# Reshaping a nanobody's interface with anthranilate phosphoribosyltransferase

The starting design is a 118-residue nanobody set against a mostly helical surface of anthranilate phosphoribosyltransferase from Betaproteobacteria; the target sequence may be just one domain of that protein. All structures here are computed, and the outcomes are judged from their modelled interfaces, with nothing measured.

Target sequence: MNDKTVKDAFMEVVVNQLETGDPPETKATLERLMAAGHSNSEAMQLIAAVARNEMQAMLSMGRAFDNARYAKLLAKLPQLD

Starting nanobody: QVQLQESGGGLVQAGGSLRLSCAASAAIVRNYVMGWYRQAPGKERAAAAAAPTSTAQLAADSVKGRFTISRDNAKNTVYLQMNSLKPEDTAVYYCAASGWSPERPSYWGQGTQVTVSS

Backbone model:
């Protein structure tokens, strides 16, 4: 799956999280980033990047998805790592 | 209580194909990370493939190009198509659902044996 297709898939992940309210950190992070001056699109892309990176780490390291780490990384945005 | 049930495992010759299915309750498939994991004899369980959405799939490098995960949210089912099977693919294969938040429990199936003979 190419990079653009993977990027689009993770934008869909963020949309689903916002629709369900799960995790609650996704909406909170989106609102915080927009209040700090990011556009909706920029904030969505930042959250999607965190989700993508954590999913890829799960596959490359062969470990279960780490949802506690996902929540912590969202709180650090816009810092990516 | 959510249950995951794998099916489709069995014995196959190298070069062959199998399709695994994982039936899940409706409550979890849409907004969970669905994945297939495997545990070969003497090894730790490892992620083989994951489906972050119904339209996308990711696979570990060791099976990339040979294994394809898909999910059907309407049928609450996740699939693993395994092609060009090799003896090193011999393992117990588990379906798993992981929530995006720590408040959600993870769910695991009981596993299905895949044995690839040379």
């Amino acid at each position: 799956m190419n990079d653009k297709t993977v990027k689009d898939a993770f934008m869909e992940v963020v949309v689903n999280q916002l629709e369900t309210g799960d995790p609650p950190e996704t909406k909170a992070t989106l609102e915080r980033l927009m209040a700090a001056g990011h556009s909706n699109s920029e904030a969505m892309q930042l959250i999607a990047a965190v989700a993508r990176n954590e999913m890829q780490a799960m596959l490359s390291m062969g470990r279960a998805f780490d949802n506690a780490r996902y929540a912590k990384l969202l709180a650090k945005l816009p810092q990516l790592d | 209580q959510v249950q995951l049930q794998e099916s489709g495992g069995g014995l196959v010759q190298a070069g062959g194909s199998l399709r695994l299915s994982c039936a899940a309750s409706a409550a979890i498939v849409r907004n969970y990370v669905m994945g297939w994991y495997r545990q070969a004899p003497g090894k730790e369980r490892a992620a083989a493939a994951a489906a972050p959405t119904s339209t996308a799939q990711l696979a570990a490098d060791s099976v990339k190009g040979r294994f394809t995960i898909s999910r059907d949210n309407a049928k609450n089912t996740v699939y693993l198509q395994m092609n060009s099977l090799k003896p090193e693919d011999t393992a117990v294969y588990y379906c798993a659902a992981s929530g995006w938040s720590p408040e959600r429990p993870s769910y695991w199936g009981q596993g299905t044996q895949v044995t690839v003979s040379s």

Numbering runs sequentially along each chain and follows no antibody scheme. In the binder's CDR3, W100 lies among target V13, Q17, P23, F65 and Y70. Around it, binder G99 and S101 make backbone hydrogen bonds to target N67, S101 and R104 engage target D22, and P102 rests against target N67 and A68. CDR2 meets the target helix bearing F10, E12 and V13. Binder V33 in CDR1 touches target M55 and F65, while the framework reaches target L59 and A64.

Each step makes one or more replacements in the reference, meaning the best design so far, and is compared with it.

## 1. P105G

With P105G in CDR3, the nanobody is predicted to bind better. Neither residue has a steady contact with the target, but binder W100 and S101 gain backbone hydrogen bonds to target D22. Removing the proline ring probably lets the loop settle closer to that aspartate. This design becomes the reference.

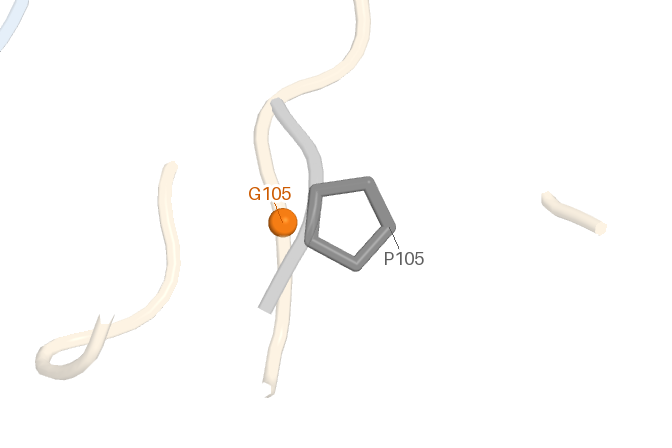
P105G, with no target residue near enough to draw; close-ups show the old side chain in gray, the new in orange and target residues in blue. In every panel, a dashed line is a polar contact in that particular model; the text goes by what most predictions agree on, which may be fewer bonds.

## 2. P52T

P52T in CDR2 brings a predicted gain and is carried forward. Threonine keeps the proline's contacts with target V13 and M55 but gives up F10. Elsewhere, binder V33, Y37 and A50 close around target M58, while Y37 leaves target A64 and T53 leaves target V13. The benefit may come from better burial of the hydrophobic M58.

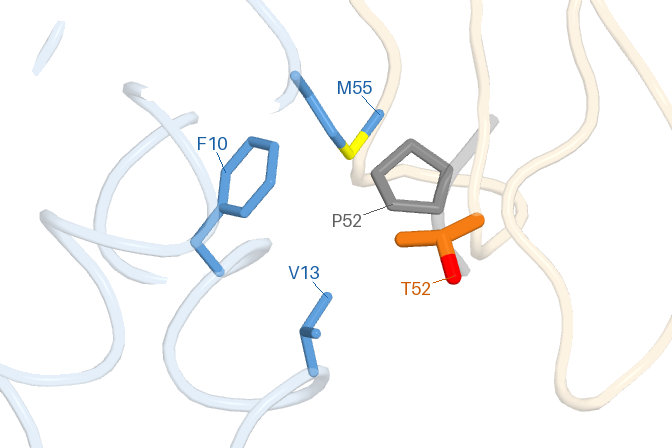
P52T beside target F10, V13 and M55.

## 3. W100T

Predicted affinity is far lower with W100T. The tryptophan in CDR3 spans target V13, Q17, P23, A51, F65 and Y70, whereas threonine reaches only P23. Binder V33, T52 and P102 lose contacts too. A small side chain presumably leaves this largely hydrophobic pocket unfilled and loosens the surrounding interface, so tryptophan stays.

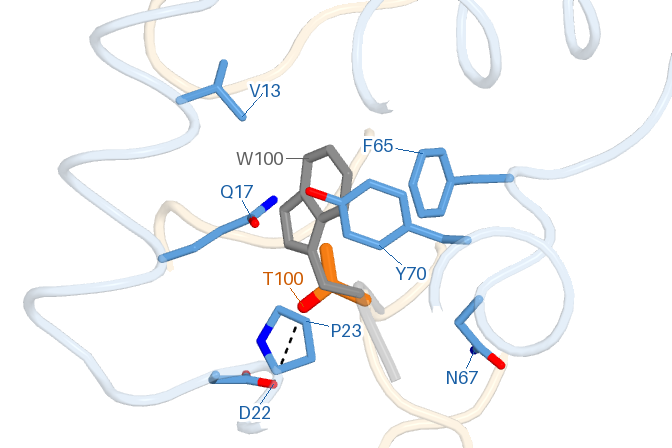
W100T among target V13, Q17, D22, P23, F65, N67 and Y70.

## 4. P102Y

P102Y in CDR3 ranks lower than the reference. Proline fits against target N67 and A68, but tyrosine only grazes N67. Binder R30 gains a hydrogen bond to target N16 and a salt bridge to target E19, which apparently do not make up for the loss of that compact fit.

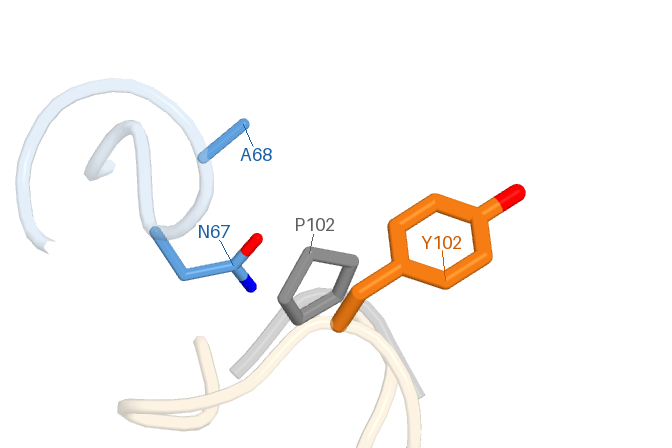
P102Y beside target N67 and A68.

## 5. P102N

P102N is predicted to bind worse. Asparagine is much smaller than tyrosine and can form hydrogen bonds, yet it makes only glancing contact with target N67 and A68. Together the two replacements suggest that proline's shape, or its restraint on the backbone, suits this spot.

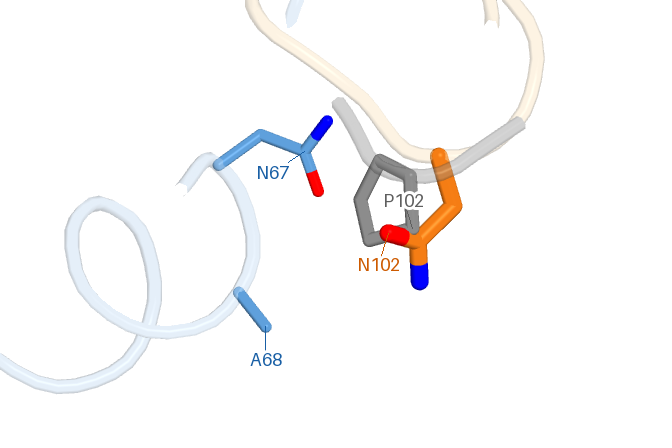
P102N beside target N67 and A68.

## 6. S101G

S101G in CDR3 gives a predicted loss. The backbone hydrogen bond to target N67 survives, but the hydrogen bond to target D22 and the contact with P23 go, and binder P102 slips off N67. Serine's short hydroxyl seems well placed to serve the aspartate, and it is retained.

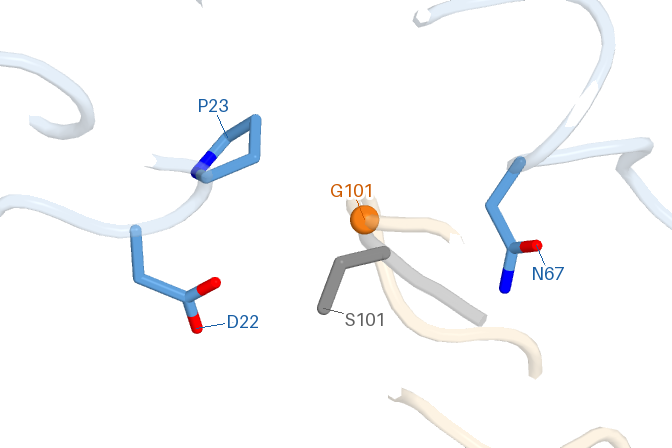
S101G with target D22, P23 and N67.

## 7. A51L

A51L in the binder's CDR2 leaves predicted affinity about the same. Leucine, like alanine, only brushes target M55, so its extra hydrophobic surface finds little use. Neighbouring binder residues gain contacts with target F10, E12 and N16, while others are lost, including the hydrogen bond from binder S101 to target D22. These shifts may cancel, and the reference stands.

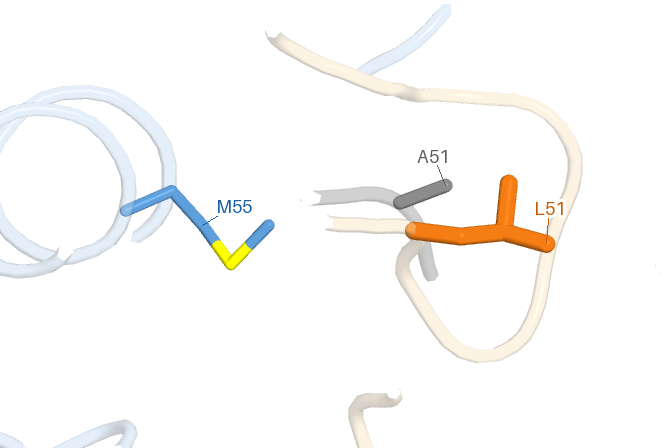
Binder A51L near target M55.

## 8. S98M

S98M in CDR3 ranks about level with the reference and is not kept. Serine touches target F65, and methionine extends to M58 and A64 as well. However, binder Y37 and A50 lose their hold on target M58, so the longer side chain may simply be trading one set of contacts for another.

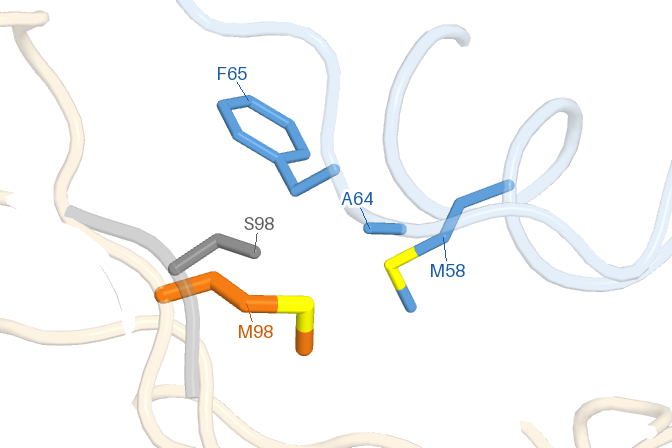
S98M with target M58, A64 and F65.

## 9. A56G

By the model, A56G makes the nanobody less likely to bind. The alanine in CDR2 sits against target A9 and F10, while glycine scarcely reaches A9. Contacts around target M55, M58 and L59 also rearrange. Losing the methyl group probably costs a small hydrophobic contact and may make the loop more flexible.

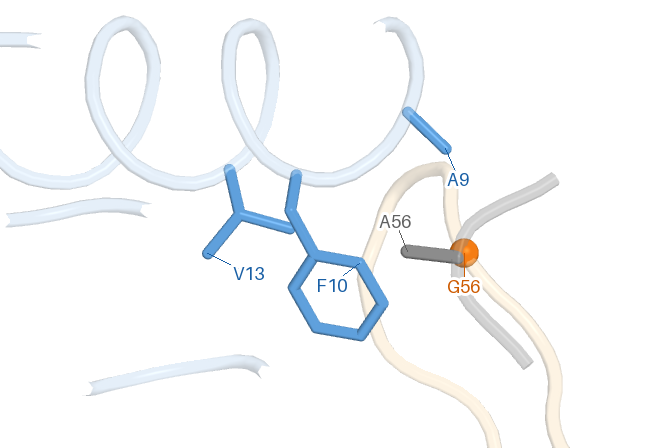
A56G beside target A9, F10 and V13.

## 10. V33R+T55V+R104N

The combination V33R+T55V+R104N produces a large predicted loss. Arginine at binder position 33 keeps target M55 and F65 and hydrogen-bonds to N67, but it loses M58 and brings a charge to a hydrophobic patch. Valine at 55 stays as peripheral as threonine, and asparagine at 104 gives up the salt bridge to target D22. Binder Y37 also parts from target M58 and R63. The loss cannot be assigned to any one replacement.

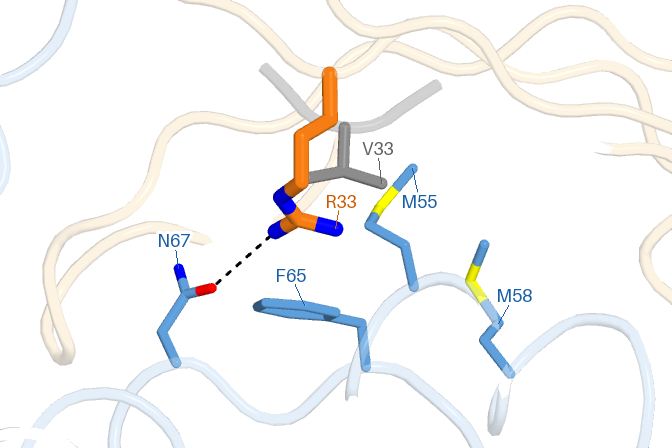
V33R among target M55, M58, F65 and N67.

## 11. S54P+T55G+R104S

S54P+T55G+R104S ranks higher and becomes the reference. In CDR2, proline leans on target E12 where serine had no steady partner, and glycine at 55 remains at the margin. In CDR3, serine at 104 holds target D22 with a hydrogen bond in place of the salt bridge.

The framework shifts as well. Binder A48 meets target M58 and forms a backbone-to-backbone hydrogen bond with target G62, while binder Y37 moves from target R63 to A64 and binder A47 leaves target L59. The gain may reflect this reseating, and it belongs to the three replacements jointly.

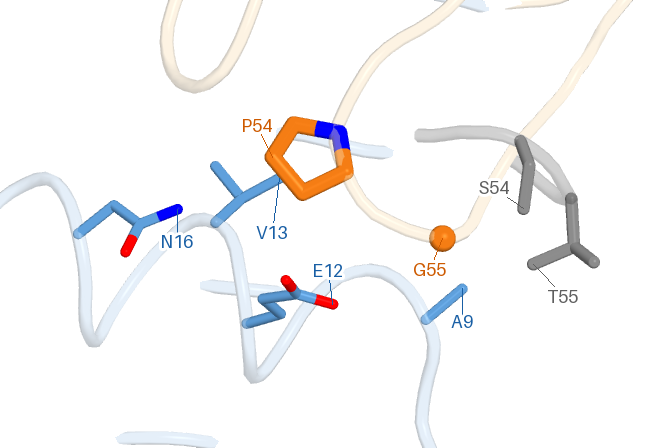
S54P+T55G with target A9, E12, V13 and N16, the old binder laid onto the new pose.

## 12. Y32Q

With Y32Q in CDR1, the design is predicted to bind far worse. Tyrosine only skims target D22 and glutamine has no steady contact, so direct contacts do not explain a loss this large. Binder A48 also leaves target M58 and G62 as other contacts form. The aromatic ring might support the binder's own loops, but that is conjecture.

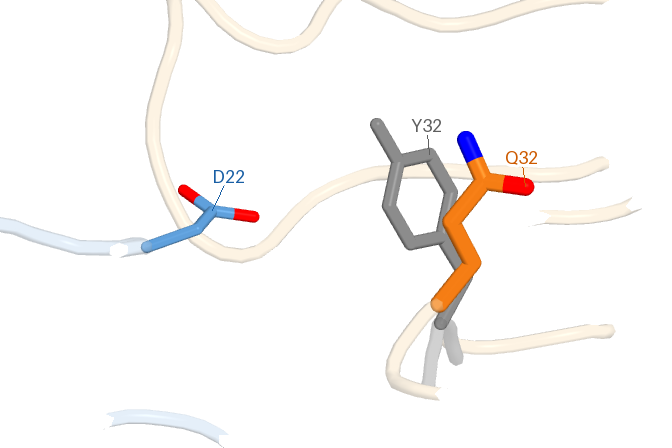
Y32Q near target D22.

## 13. T53G

T53G in CDR2 makes no clear difference to predicted binding, and threonine stays. Its contact with target M55 disappears, perhaps offset as binder A47, A50 and T52 pick up target L59, M58 and V13, respectively. Binder A48 loses the same contacts as in step 12, which argues that their loss alone does not account for that result.

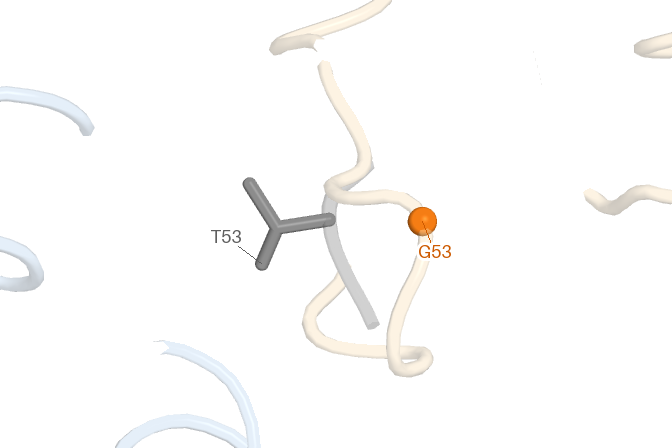
T53G, with the old binder laid onto the new pose and no target residue near enough to draw.

## 14. A51V

Binder A51V ranks far lower. In this reference the alanine nestles against target M58 and L59, whereas valine only grazes M55, and binder A48 again comes away from the target. Leucine was tolerated in step 7, when position 51 was hardly in contact. The closer seating may now leave little room, or valine's branching next to the backbone may be the difficulty.

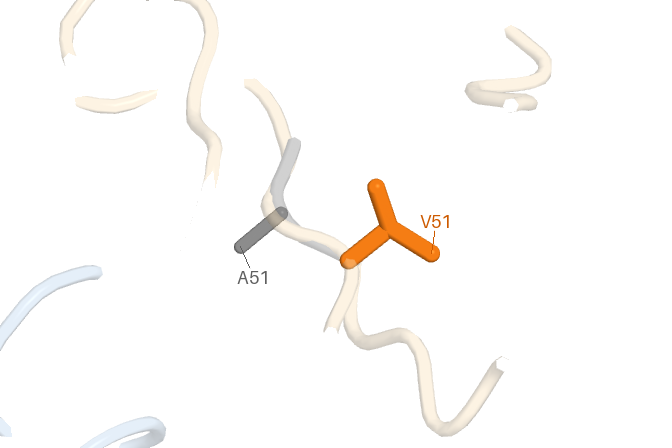
Binder A51V, with the old binder laid onto the new pose and no target residue near enough to draw.

## 15. G99K

Predicted affinity is lower with G99K in CDR3. Lysine keeps the backbone hydrogen bond to target N67 and adds contact with D22, though no salt bridge appears. Meanwhile the hydrogen bonds from binder S98 to target N67 and from binder S104 to target D22 are lost. The long side chain seems to disturb a polar network worth more than the added packing.

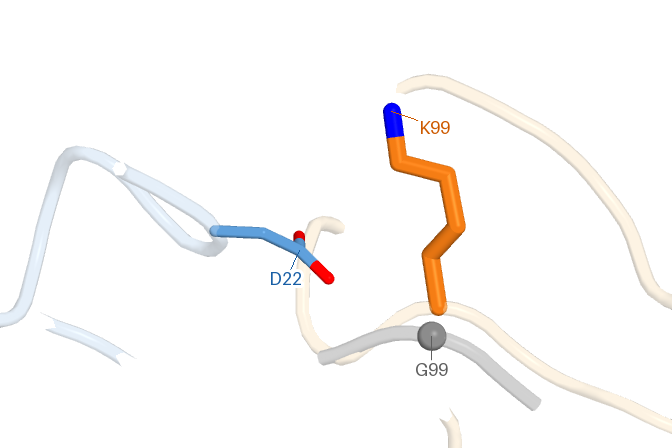
G99K beside target D22.

## 16. A56G

A56G, now made in the reference from step 11, is predicted to bind worse. Alanine's firm contact with target F10 gives way to faint ones with A9, F10 and V13. Binder L58 gains contact with F10, while binder A48 loses target M58 and G62. A predicted loss in both backgrounds strengthens the case for this methyl group.

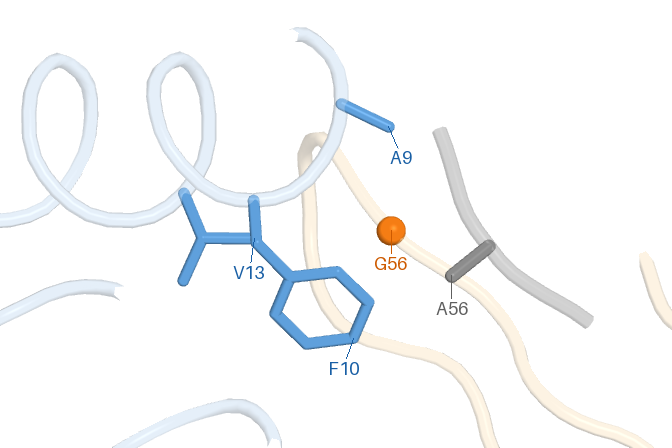
A56G with target A9, F10 and V13.

## 17. N31L+P102S+S104A

N31L+P102S+S104A is less likely to bind, by the model. Leucine in CDR1 settles against target T20, which asparagine only brushed. In CDR3, serine at 102 loosens the fit to target N67 and A68, and alanine at 104 cannot hydrogen-bond to target D22. Steps 4 and 5 make the missing proline a plausible contributor, although this step does not separate the three effects.

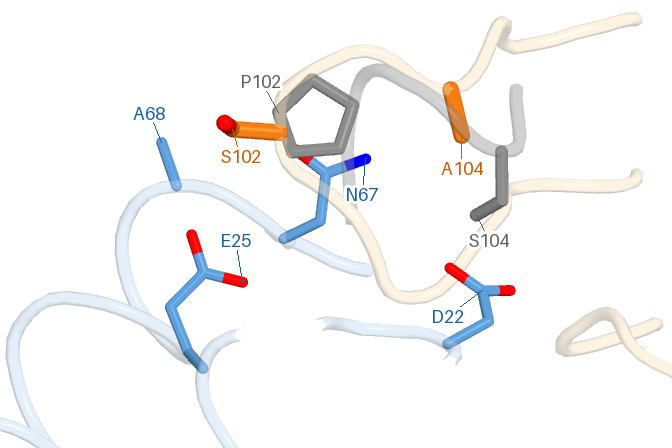
P102S+S104A with target D22, E25, N67 and A68.

## 18. V33F

V33F in CDR1 brings a large predicted loss. Phenylalanine touches the same target residues as valine: M55, M58 and F65. Around it, binder A51 loses target M58, binder S98 loses target F65, and binder W100 loses target A51. The ring probably props apart surfaces that valine allows to meet.

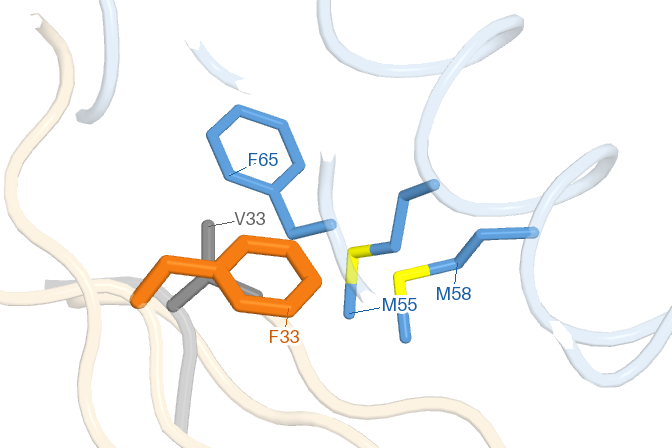
V33F among target M55, M58 and F65.

## The final design and what this target wants

The best design is the reference from step 11, carrying P52T+S54P+T55G+R104S+P105G. It is predicted to bind far better than the start, and its interface is modelled with confidence.

Final nanobody: QVQLQESGGGLVQAGGSLRLSCAASAAIVRNYVMGWYRQAPGKERAAAAAATTPGAQLAADSVKGRFTISRDNAKNTVYLQMNSLKPEDTAVYYCAASGWSPESGSYWGQGTQVTVSS

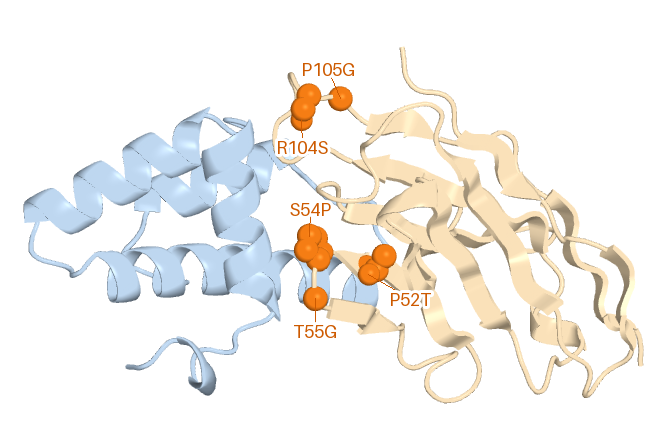
The final complex, with the target in pale blue, the binder in pale orange and side chains that differ from the start as orange spheres.

The predictions favor a large aromatic anchor, binder W100, in the pocket lined by target V13, Q17, P23, A51, F65 and Y70. Around it they favor compact residues: binder S98, G99, S101 and S104 supply hydrogen bonds to target D22 and N67, and P102 fits against target N67 and A68. Glycine is preferred to proline at binder position 105, probably for the freedom it gives this loop.

Against the hydrophobic patch of target M55, M58, L59 and F65, the predictions favor small nonpolar side chains at binder V33 and A51, with binder Y37, A48 and L58 alongside. In CDR2 they favor alanine at 56 against target F10 and threonine at 52, while P54 and G55 are supported only as a set with S104. Binder Y32 is worth keeping despite its slight contact.

The changes to avoid, by the model, are shrinking binder W100, removing the side chain of A56 or S101, replacing P102, enlarging V33 or G99, and putting valine at 51. Extra contacts from a bigger side chain bring no predicted gain here when neighbouring residues lose theirs.